# Reading a minibinder interface on Ribonuclease 3

The binder covers a mostly helical surface of Ribonuclease 3, where a cluster of acidic side chains lies beside a phenylalanine, with basic residues in the neighboring loops. The 83-residue minibinder meets it with helices 2 and 3.

Target sequence: MLPLSELENRIGYKFKNESLLKRAMTHRSFSSENNERLEFLGDSVLNCVIGNALFLKDKHFDEGSLSRVRSNLVKQSALAEIAERIGISEFLRVGEGELHTGGNRRPSTIADAVEAIFGAVFTDSGFESAQTVIIRLYEPMLSKLTPDTLGKDPKTRLQEVLQGHHYGLPVYEVLEVRGLPHDQEFLVSVSVPKLDINLQGVGRSRRQAEQEAAQKALDSEAVKKLKG

Starting binder: SKRALMELYQRNADEFAARVEAFLEAMAPYGLHLLRWRVRKRARMLRQYAIGDDSDDEFVEALEDFLGALAGLIRETRRKRRQ

Backbone model:
Amino acid sequence: MLPLSELENRIGYKFKNESLLKRAMTHRSFSSENNERLEFLGDSVLNCVIGNALFLKDKHFDEGSLSRVRSNLVKQSALAEIAERIGISEFLRVGEGELHTGGNRRPSTIADAVEAIFGAVFTDSGFESAQTVIIRLYEPMLSKLTPDTLGKDPKTRLQEVLQGHHYGLPVYEVLEVRGLPHDQEFLVSVSVPKLDINLQGVGRSRRQAEQEAAQKALDSEAVKKLKG
Amino acid sequence: SKRALMELYQRNADEFAARVEAFLEAMAPYGLHLLRWRVRKRARMLRQYAIGDDSDDEFVEALEDFLGALAGLIRETRRKRRQ
Repeated sequence: MLPLSELENRIGYKFKNESLLKRAMTHRSFSSENNERLEFLGDSVLNCVIGNALFLKDKHFDEGSLSRVRSNLVKQSALAEIAERIGISEFLRVGEGELHTGGNRRPSTIADAVEAIFGAVFTDSGFESAQTVIIRLYEPMLSKLTPDTLGKDPKTRLQEVLQGHHYGLPVYEVLEVRGLPHDQEFLVSVSVPKLDINLQGVGRSRRQAEQEAAQKALDSEAVKKLKG
Repeated sequence: SKRALMELYQRNADEFAARVEAFLEAMAPYGLHLLRWRVRKRARMLRQYAIGDDSDDEFVEALEDFLGALAGLIRETRRKRRQ
């Protein structure tokens, strides 16, 4: 395992009480003195910091948009991406059984440990220090947000527009899967019968293909007219 | 299939959340505050899949995490009842 001072370098914060970082990096499978309480605290701190950052970014965001974007930024996959970037699995203490099944790399486990780090920084030096660490680690995701975008994917945007005008949910179907098992291409359709929409998307996964189909529907004249 | 399971959850997400809260309320006399919080957290994470189109693999992982947390709470509640 790498030394904890290397993790401090990667997060840009040096602990006054190193035992807090050691506890943040201790999974419940390893010890009864583990990161769960720090995770609880870090969950609250993270939501506050991200909520504040979004609130300050654009005064015209309504509550629904703020809540949705915050949820996307604090969800497991976002935290796991951060955890992978800083190499959490290289520092995380897990029980032997958990280690043999790869539990030190499990997305939920490494995401929880990132939150526990935020709780540990808060405990060590207070809110402003935790905010600084959080904003630093989230910079790549935050920089992608623009005043005209809400961080929403095309499928979500299409669903909201259609439901807002009472056209119901878009229907997605996989039409074809091509290629080798490790290099597949998906062809999918999106249908909105009341608008005579039936459009296709392609991608290397079902999700990517559906997102392309949804983007095409959003760009269609029928949907553009709904948005005014 | 994973997609079908996610779509079933999406159609029932409000009822699922309500039943989880009812269960946690019934478990409140046993204490176990962090275990109950973890079950609630995992249910909240599942709710992120209630609208939109995230990976069905990610959904199944989140569901497995929820079920693991729930099983842990049930197991510890049984231990407390035998005291």

All structures and binding effects here come from computation, not experiment. Each mutant carries replacements in the binder and is compared with the parent, the best design so far, which changes only where stated.

## Arg38Ile and Arg42Gln

On helix 2, Arg38 forms salt bridges with target Glu36, Glu39 and Asp112, and Arg42 also pairs with Asp112. Do these replacements reduce predicted affinity?

Result: Yes, predicted affinity drops sharply. No reliable binding position emerges, probably because neutral side chains cannot balance the acidic cluster, though the two effects cannot be separated.

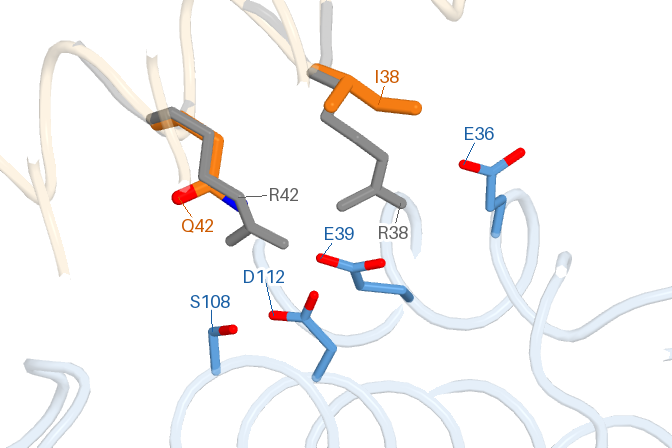
Arg38Ile and Arg42Gln overlaid on the parent's pose, with old side chains gray, new ones orange, and target Glu36, Glu39, Ser108 and Asp112 blue. Throughout, dashed lines are the polar contacts of just the one model drawn; some don't hold up in repeat predictions, and the text doesn't count them.

## Glu64Lys

Glu64, on helix 3, only grazes target Arg106. Is a lysine here predicted to out-bind the parent?

Result: No, they roughly tie. Lys64 finds no lasting partner. Binder Asp65 loses its salt bridge to target Arg106, and binder Leu34 leaves target Arg37, suggesting that both contacts are dispensable.

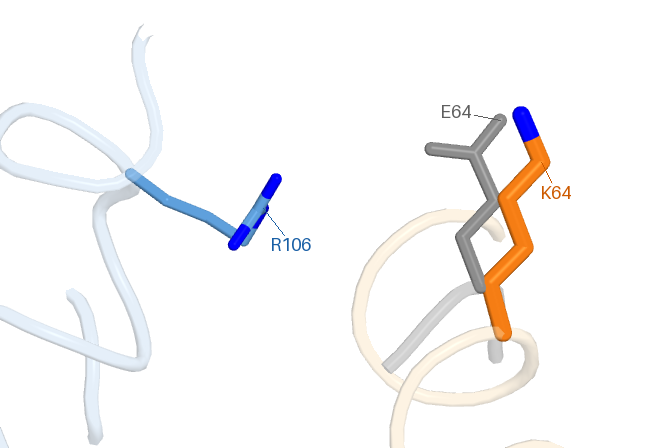
Glu64Lys beside target Arg106.

## Gln48Asp

Gln48, on helix 2, rests against target Lys75. Should you prioritize Gln48Asp when choosing binders to make?

Result: There is no particular reason to; predicted binding is about unchanged. Asp48 also lies against that lysine, without forming the salt bridge their charges might suggest.

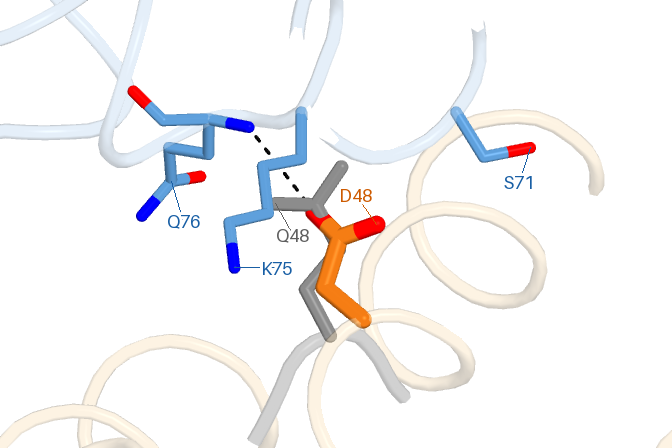
Gln48Asp with target Ser71, Lys75 and Gln76.

## Met45Lys

Met45, on helix 2, lightly brushes target Gln76. How would you summarize the effect of a lysine here?

Result: Reduced predicted binding. The binder's placement becomes uncertain, perhaps because another positive charge sits poorly beside its own Lys41, Arg42 and Arg44.

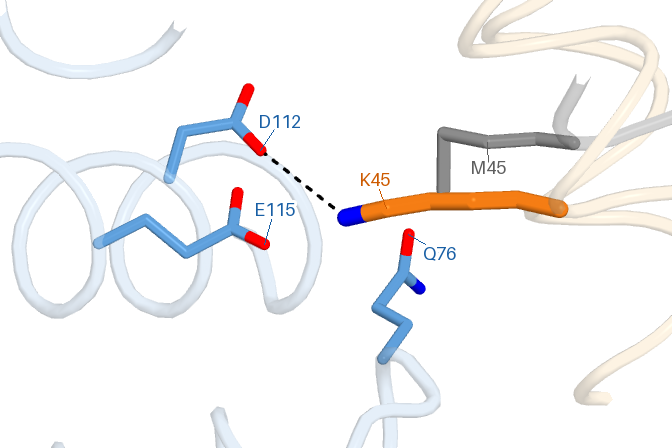
Met45Lys with target Gln76, Asp112 and Glu115.

## Arg38His

Binder Arg38 reaches target Glu36, Glu39 and Asp112. True or false: Arg38His is predicted to bind less tightly than the parent?

Result: True, modelled binding weakens. No convincing complex forms. Histidine is shorter and mostly uncharged, so it probably cannot engage these acids together.

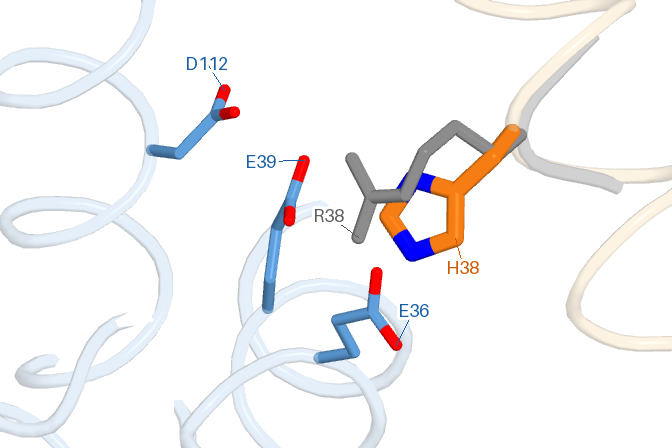
Arg38His with target Glu36, Glu39 and Asp112.

## Arg42Glu

Binder Arg42 pairs with target Asp112. Does reversing the arginine's charge reduce predicted affinity?

Result: Yes, computed affinity decreases. The mutant has no dependable pose, plausibly because an attraction to the aspartate becomes a repulsion.

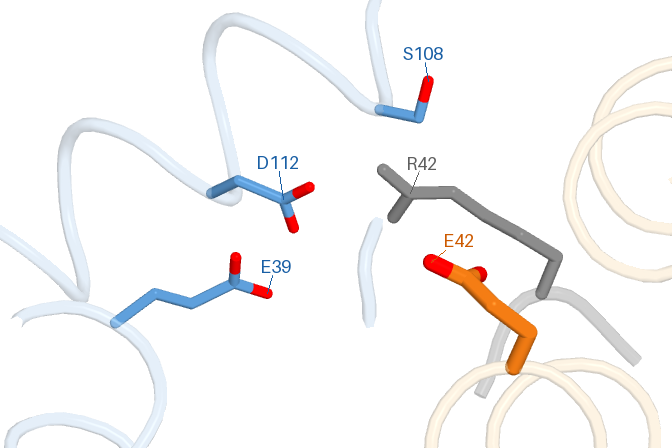
Arg42Glu with target Glu39, Ser108 and Asp112.

## Trp37Tyr

Trp37, on helix 2, lies across target Glu39, Phe40 and Asp43. Can the tyrosine mutant beat the parent's predicted binding?

Result: No, it falls short. Its bound position is unresolved; the smaller ring may cover too little of this patch.

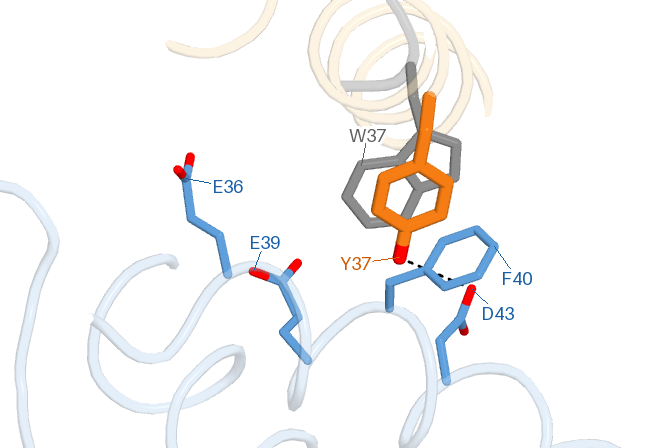
Trp37Tyr with target Glu36, Glu39, Phe40 and Asp43.

## Arg3Leu and Asp65Glu

Arg3, on helix 1, has no stable target contact. Asp65, on helix 3, pairs with target Arg106 and hydrogen-bonds to Ser108. Does this double mutant deserve priority?

Result: Not especially; expected binding is similar. The binder shifts, and Glu65 keeps the hydrogen bond but loses the salt bridge. Binder Leu3, Tyr49 and Asp53 now meet target Phe186, Gln76 and Gln208, respectively, so gains and losses may cancel.

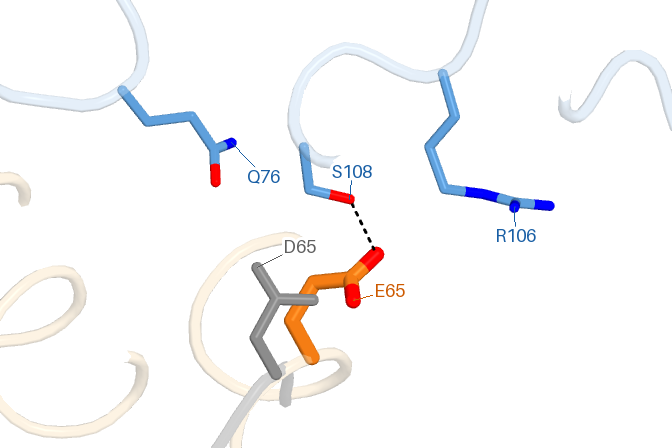
Asp65Glu with target Gln76, Arg106 and Ser108.

## Trp37Val and Gly52Gln

Binder Trp37 covers the patch around target Phe40, while Gly52, in a binder loop, has no regular partner. What do these replacements do together?

Result: Predicted binding is greatly reduced, with no trustworthy pose. Losing the aromatic ring is the likely cause, given Trp37Tyr, but Gly52Gln may contribute.

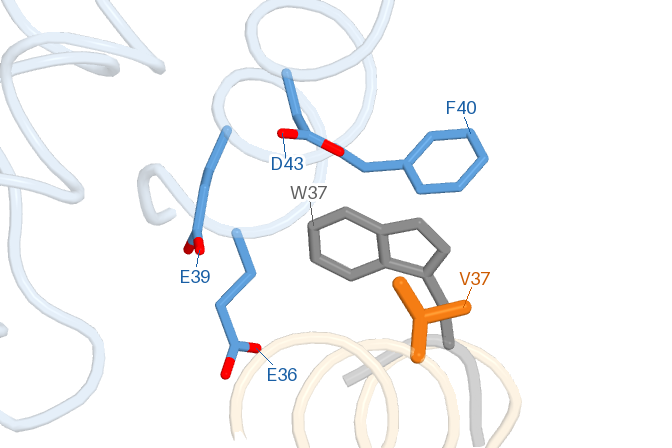
Trp37Val with target Glu36, Glu39, Phe40 and Asp43.

## Arg3Lys

Binder Arg3 makes no persistent contact with the target. True or false: lysine here weakens predicted binding?

Result: False; computed binding is roughly equal. Lys3 is likewise unengaged. The contacts lost with Glu64Lys disappear again, at no evident cost.

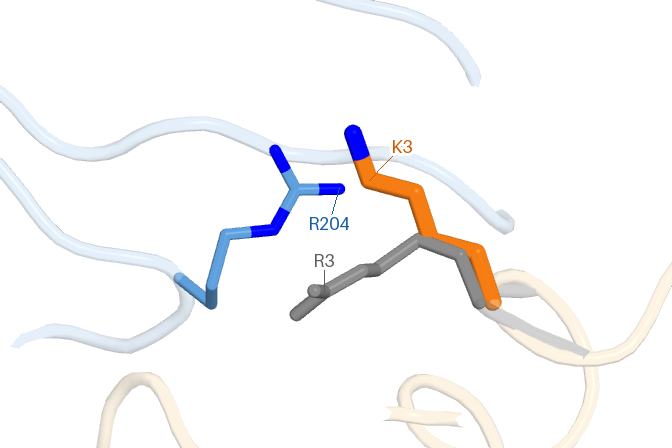
Arg3Lys with target Arg204, the parent overlaid on the mutant's pose.

## Gly72Arg

Gly72, on helix 3, has neither a side chain nor a steady target contact. Does arginine here reduce predicted affinity?

Result: No, predicted affinity rises greatly, and this mutant becomes the parent. The binder repositions, and Arg72 forms a salt bridge with target Glu36 while lying against target Arg28 despite their like charges. Binder Arg38 is no longer close to Arg28. Fuller pairing with the acidic cluster probably helps, and replacing glycine may also steady the helix.

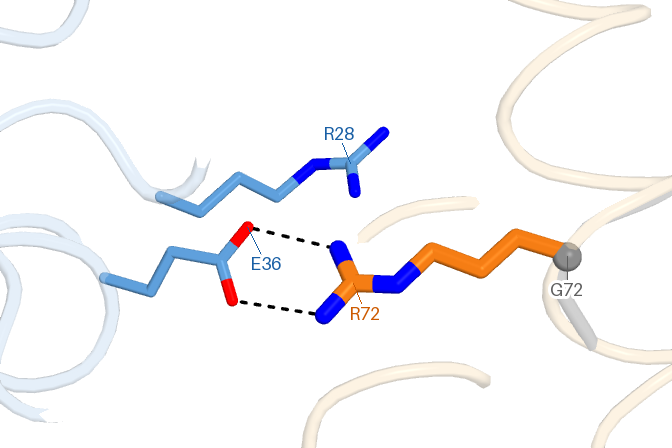
Gly72Arg with target Arg28 and Glu36, the earlier binder overlaid on the mutant's pose.

## Ile51Glu

Ile51, at the end of helix 2, does not consistently touch the target. Is Ile51Glu expected to out-bind the parent?

Result: Yes, modelled binding improves, and the replacement is carried forward. Glu51 has no steady partner either, so the benefit seems indirect. The pose adjusts and binder Tyr49 gains a hydrogen bond to target Gln76, although binder Arg75 approaches the like-charged target Arg28.

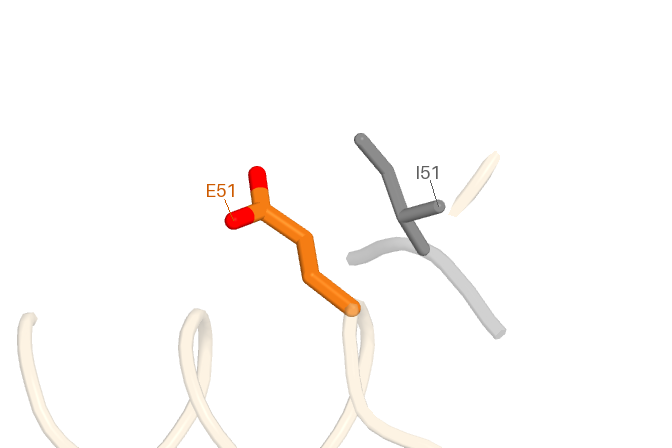
Ile51Glu in overlay, with no target residue near enough to draw.

## Arg42Lys

Binder Arg42 still pairs with target Asp112, and lysine preserves its charge. Should you prioritize this mutant?

Result: No, deprioritize it; predicted binding falls. Lys42 keeps the salt bridge, but the binder moves. Despite gains elsewhere, its Glu61 and Glu64 lose polar contacts with target Arg106. Arginine's longer, forked side chain may set a geometry that charge alone cannot.

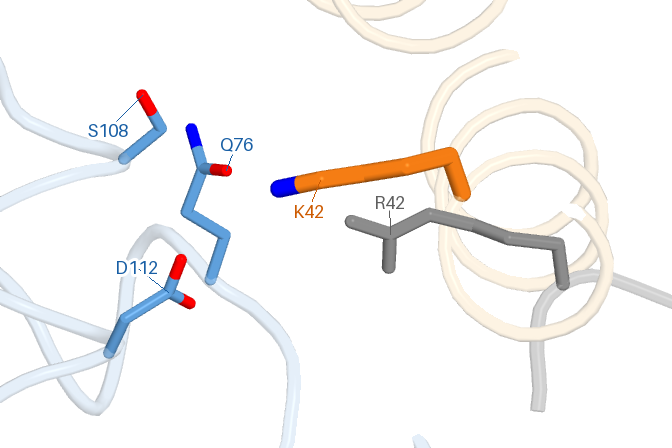
Arg42Lys with target Gln76, Ser108 and Asp112.

## Met45Tyr

In this parent, Met45 sits against target Gln76. What is the consequence of a tyrosine?

Result: Essentially unaltered predicted binding. Tyr45 touches both target Lys75 and Gln76, while the binder's backbone trades a hydrogen bond with target Arg106 for one with Arg207. Extra bulk here apparently offers little.

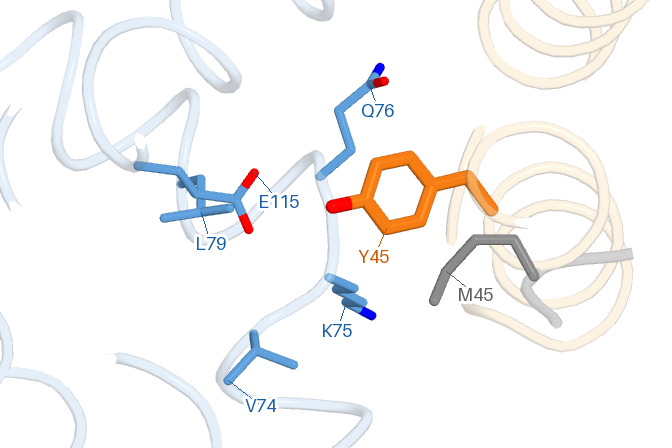
Met45Tyr with target Val74, Lys75, Gln76, Leu79 and Glu115.

## Asp65Thr

Binder Asp65 holds target Arg106 by a salt bridge and Ser108 by a hydrogen bond. True or false: Asp65Thr loosens predicted binding?

Result: True, it is expected to bind less tightly. Thr65 only skims target Gln76 and Ser108, and contacts rearrange as the binder shifts. Earlier mutants lost the salt bridge without penalty, so the hydrogen bond may matter more.

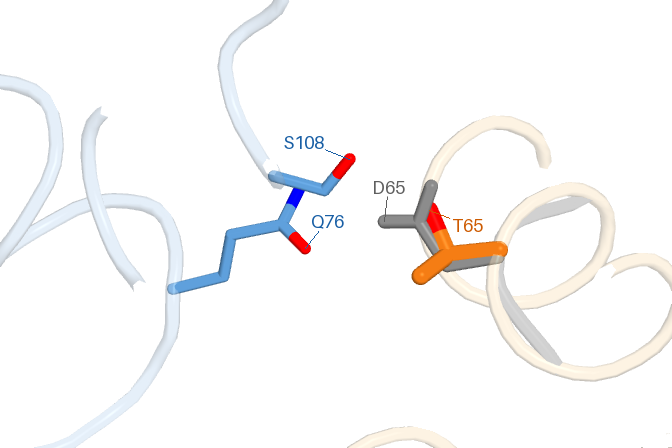
Asp65Thr with target Gln76 and Ser108, the parent overlaid on the mutant's pose.

## Met45Ala and Glu58Asp

Binder Met45 leans on target Gln76, and Glu58, on helix 3, just reaches target Arg207. Does shortening both reduce predicted affinity?

Result: No, computed affinity increases, and both replacements are kept. Ala45 still meets target Gln76, Asp58 has no lasting contact, and binder Tyr49 settles against target Ser77. Small, helix-favoring alanine may let helix 2 fit more snugly, but neither replacement is tested alone.

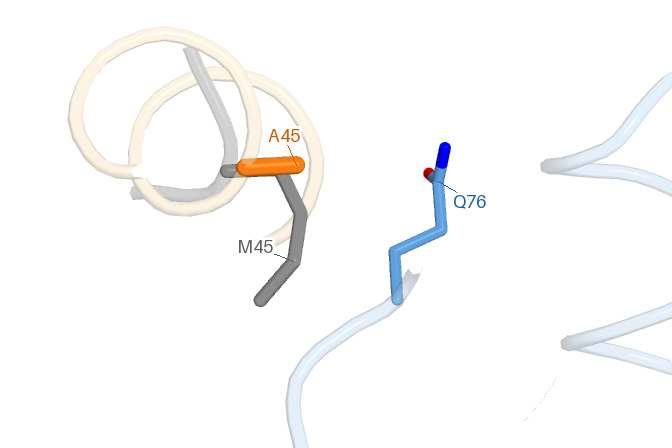
Met45Ala beside target Gln76.

## Trp37Tyr and Tyr49His

On helix 2, Trp37 covers target Glu39, Phe40 and Asp43, while Tyr49 lies on target Gln76 and Ser77, hydrogen-bonding to the former. Can this mutant surpass the parent's predicted binding?

Result: No, modelled binding is weaker. Tyr37 gains a hydrogen bond to target Asp43 but gives up Glu39, and His49 scarcely reaches target Gln76. Either smaller ring could be responsible through lost packing.

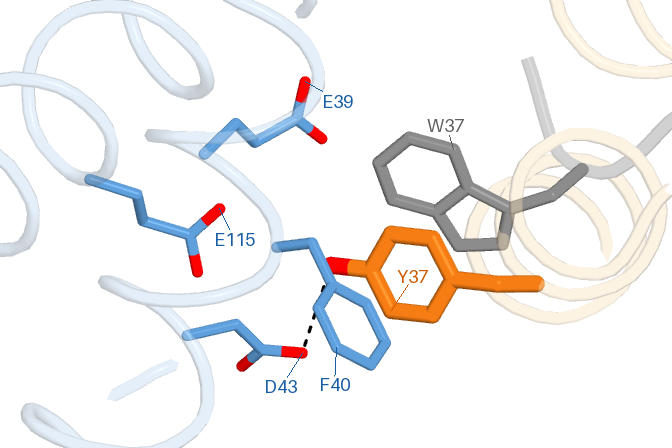
Trp37Tyr with target Glu39, Phe40, Asp43 and Glu115.

## Arg42Asn

The parent's Arg42 forms a salt bridge with target Asp112. Is Arg42Asn one to make first?

Result: No; expected binding declines. Asn42 finds no stable partner, and packing against target Glu36, Gln76 and Pro107 is lost elsewhere. Asparagine presumably lacks both the charge and the reach needed here.

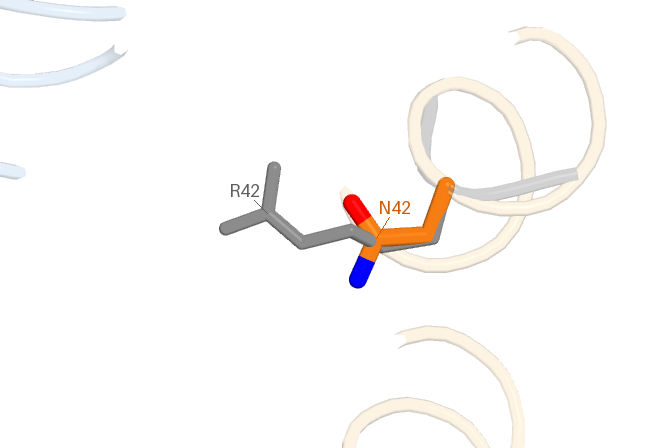
Arg42Asn in overlay, with no target residue near enough to draw.

## What this target wants from a binder

The best design of the series carries Met45Ala, Ile51Glu, Glu58Asp and Gly72Arg. Its interface is confidently modelled, and it is predicted to bind far better than the start.

Final binder: SKRALMELYQRNADEFAARVEAFLEAMAPYGLHLLRWRVRKRARALRQYAEGDDSDDDFVEALEDFLGALARLIRETRRKRRQ

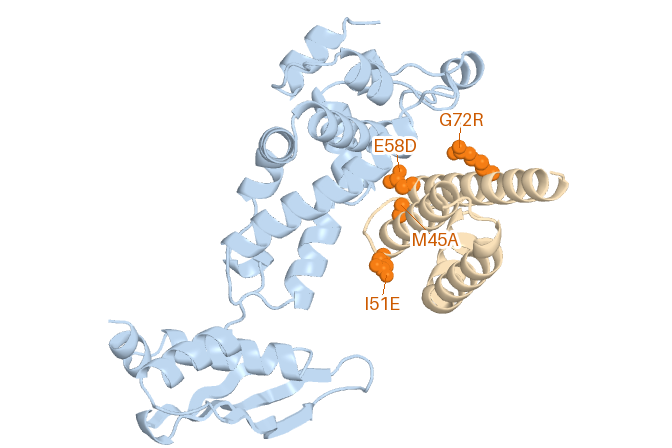
The final complex, with the target pale blue, the binder pale orange and side chains that differ from the start as orange spheres.

The predictions favor long, positive side chains facing the target's Glu36, Glu39, Asp112 and Glu115. Binder Arg38, Arg42 and Arg72 fill this role, together with Lys41, which is never varied. Beside them, the broad ring of Trp37 is preferred over the patch around target Phe40.

Toward the edges, the favored design has an acid at binder position 65 that hydrogen-bonds to target Ser108, and Tyr49 against target Gln76 and Ser77. It also has an uncharged residue at 45, best as alanine alongside Asp58, and Glu51, which appears to act indirectly. Binder positions 3, 48 and 64 tolerate the replacements tried.

The predictions argue against shrinking Trp37, placing lysine at 45 or threonine at 65, and giving up Arg38 or Arg42. At position 42, even lysine is an inadequate substitute.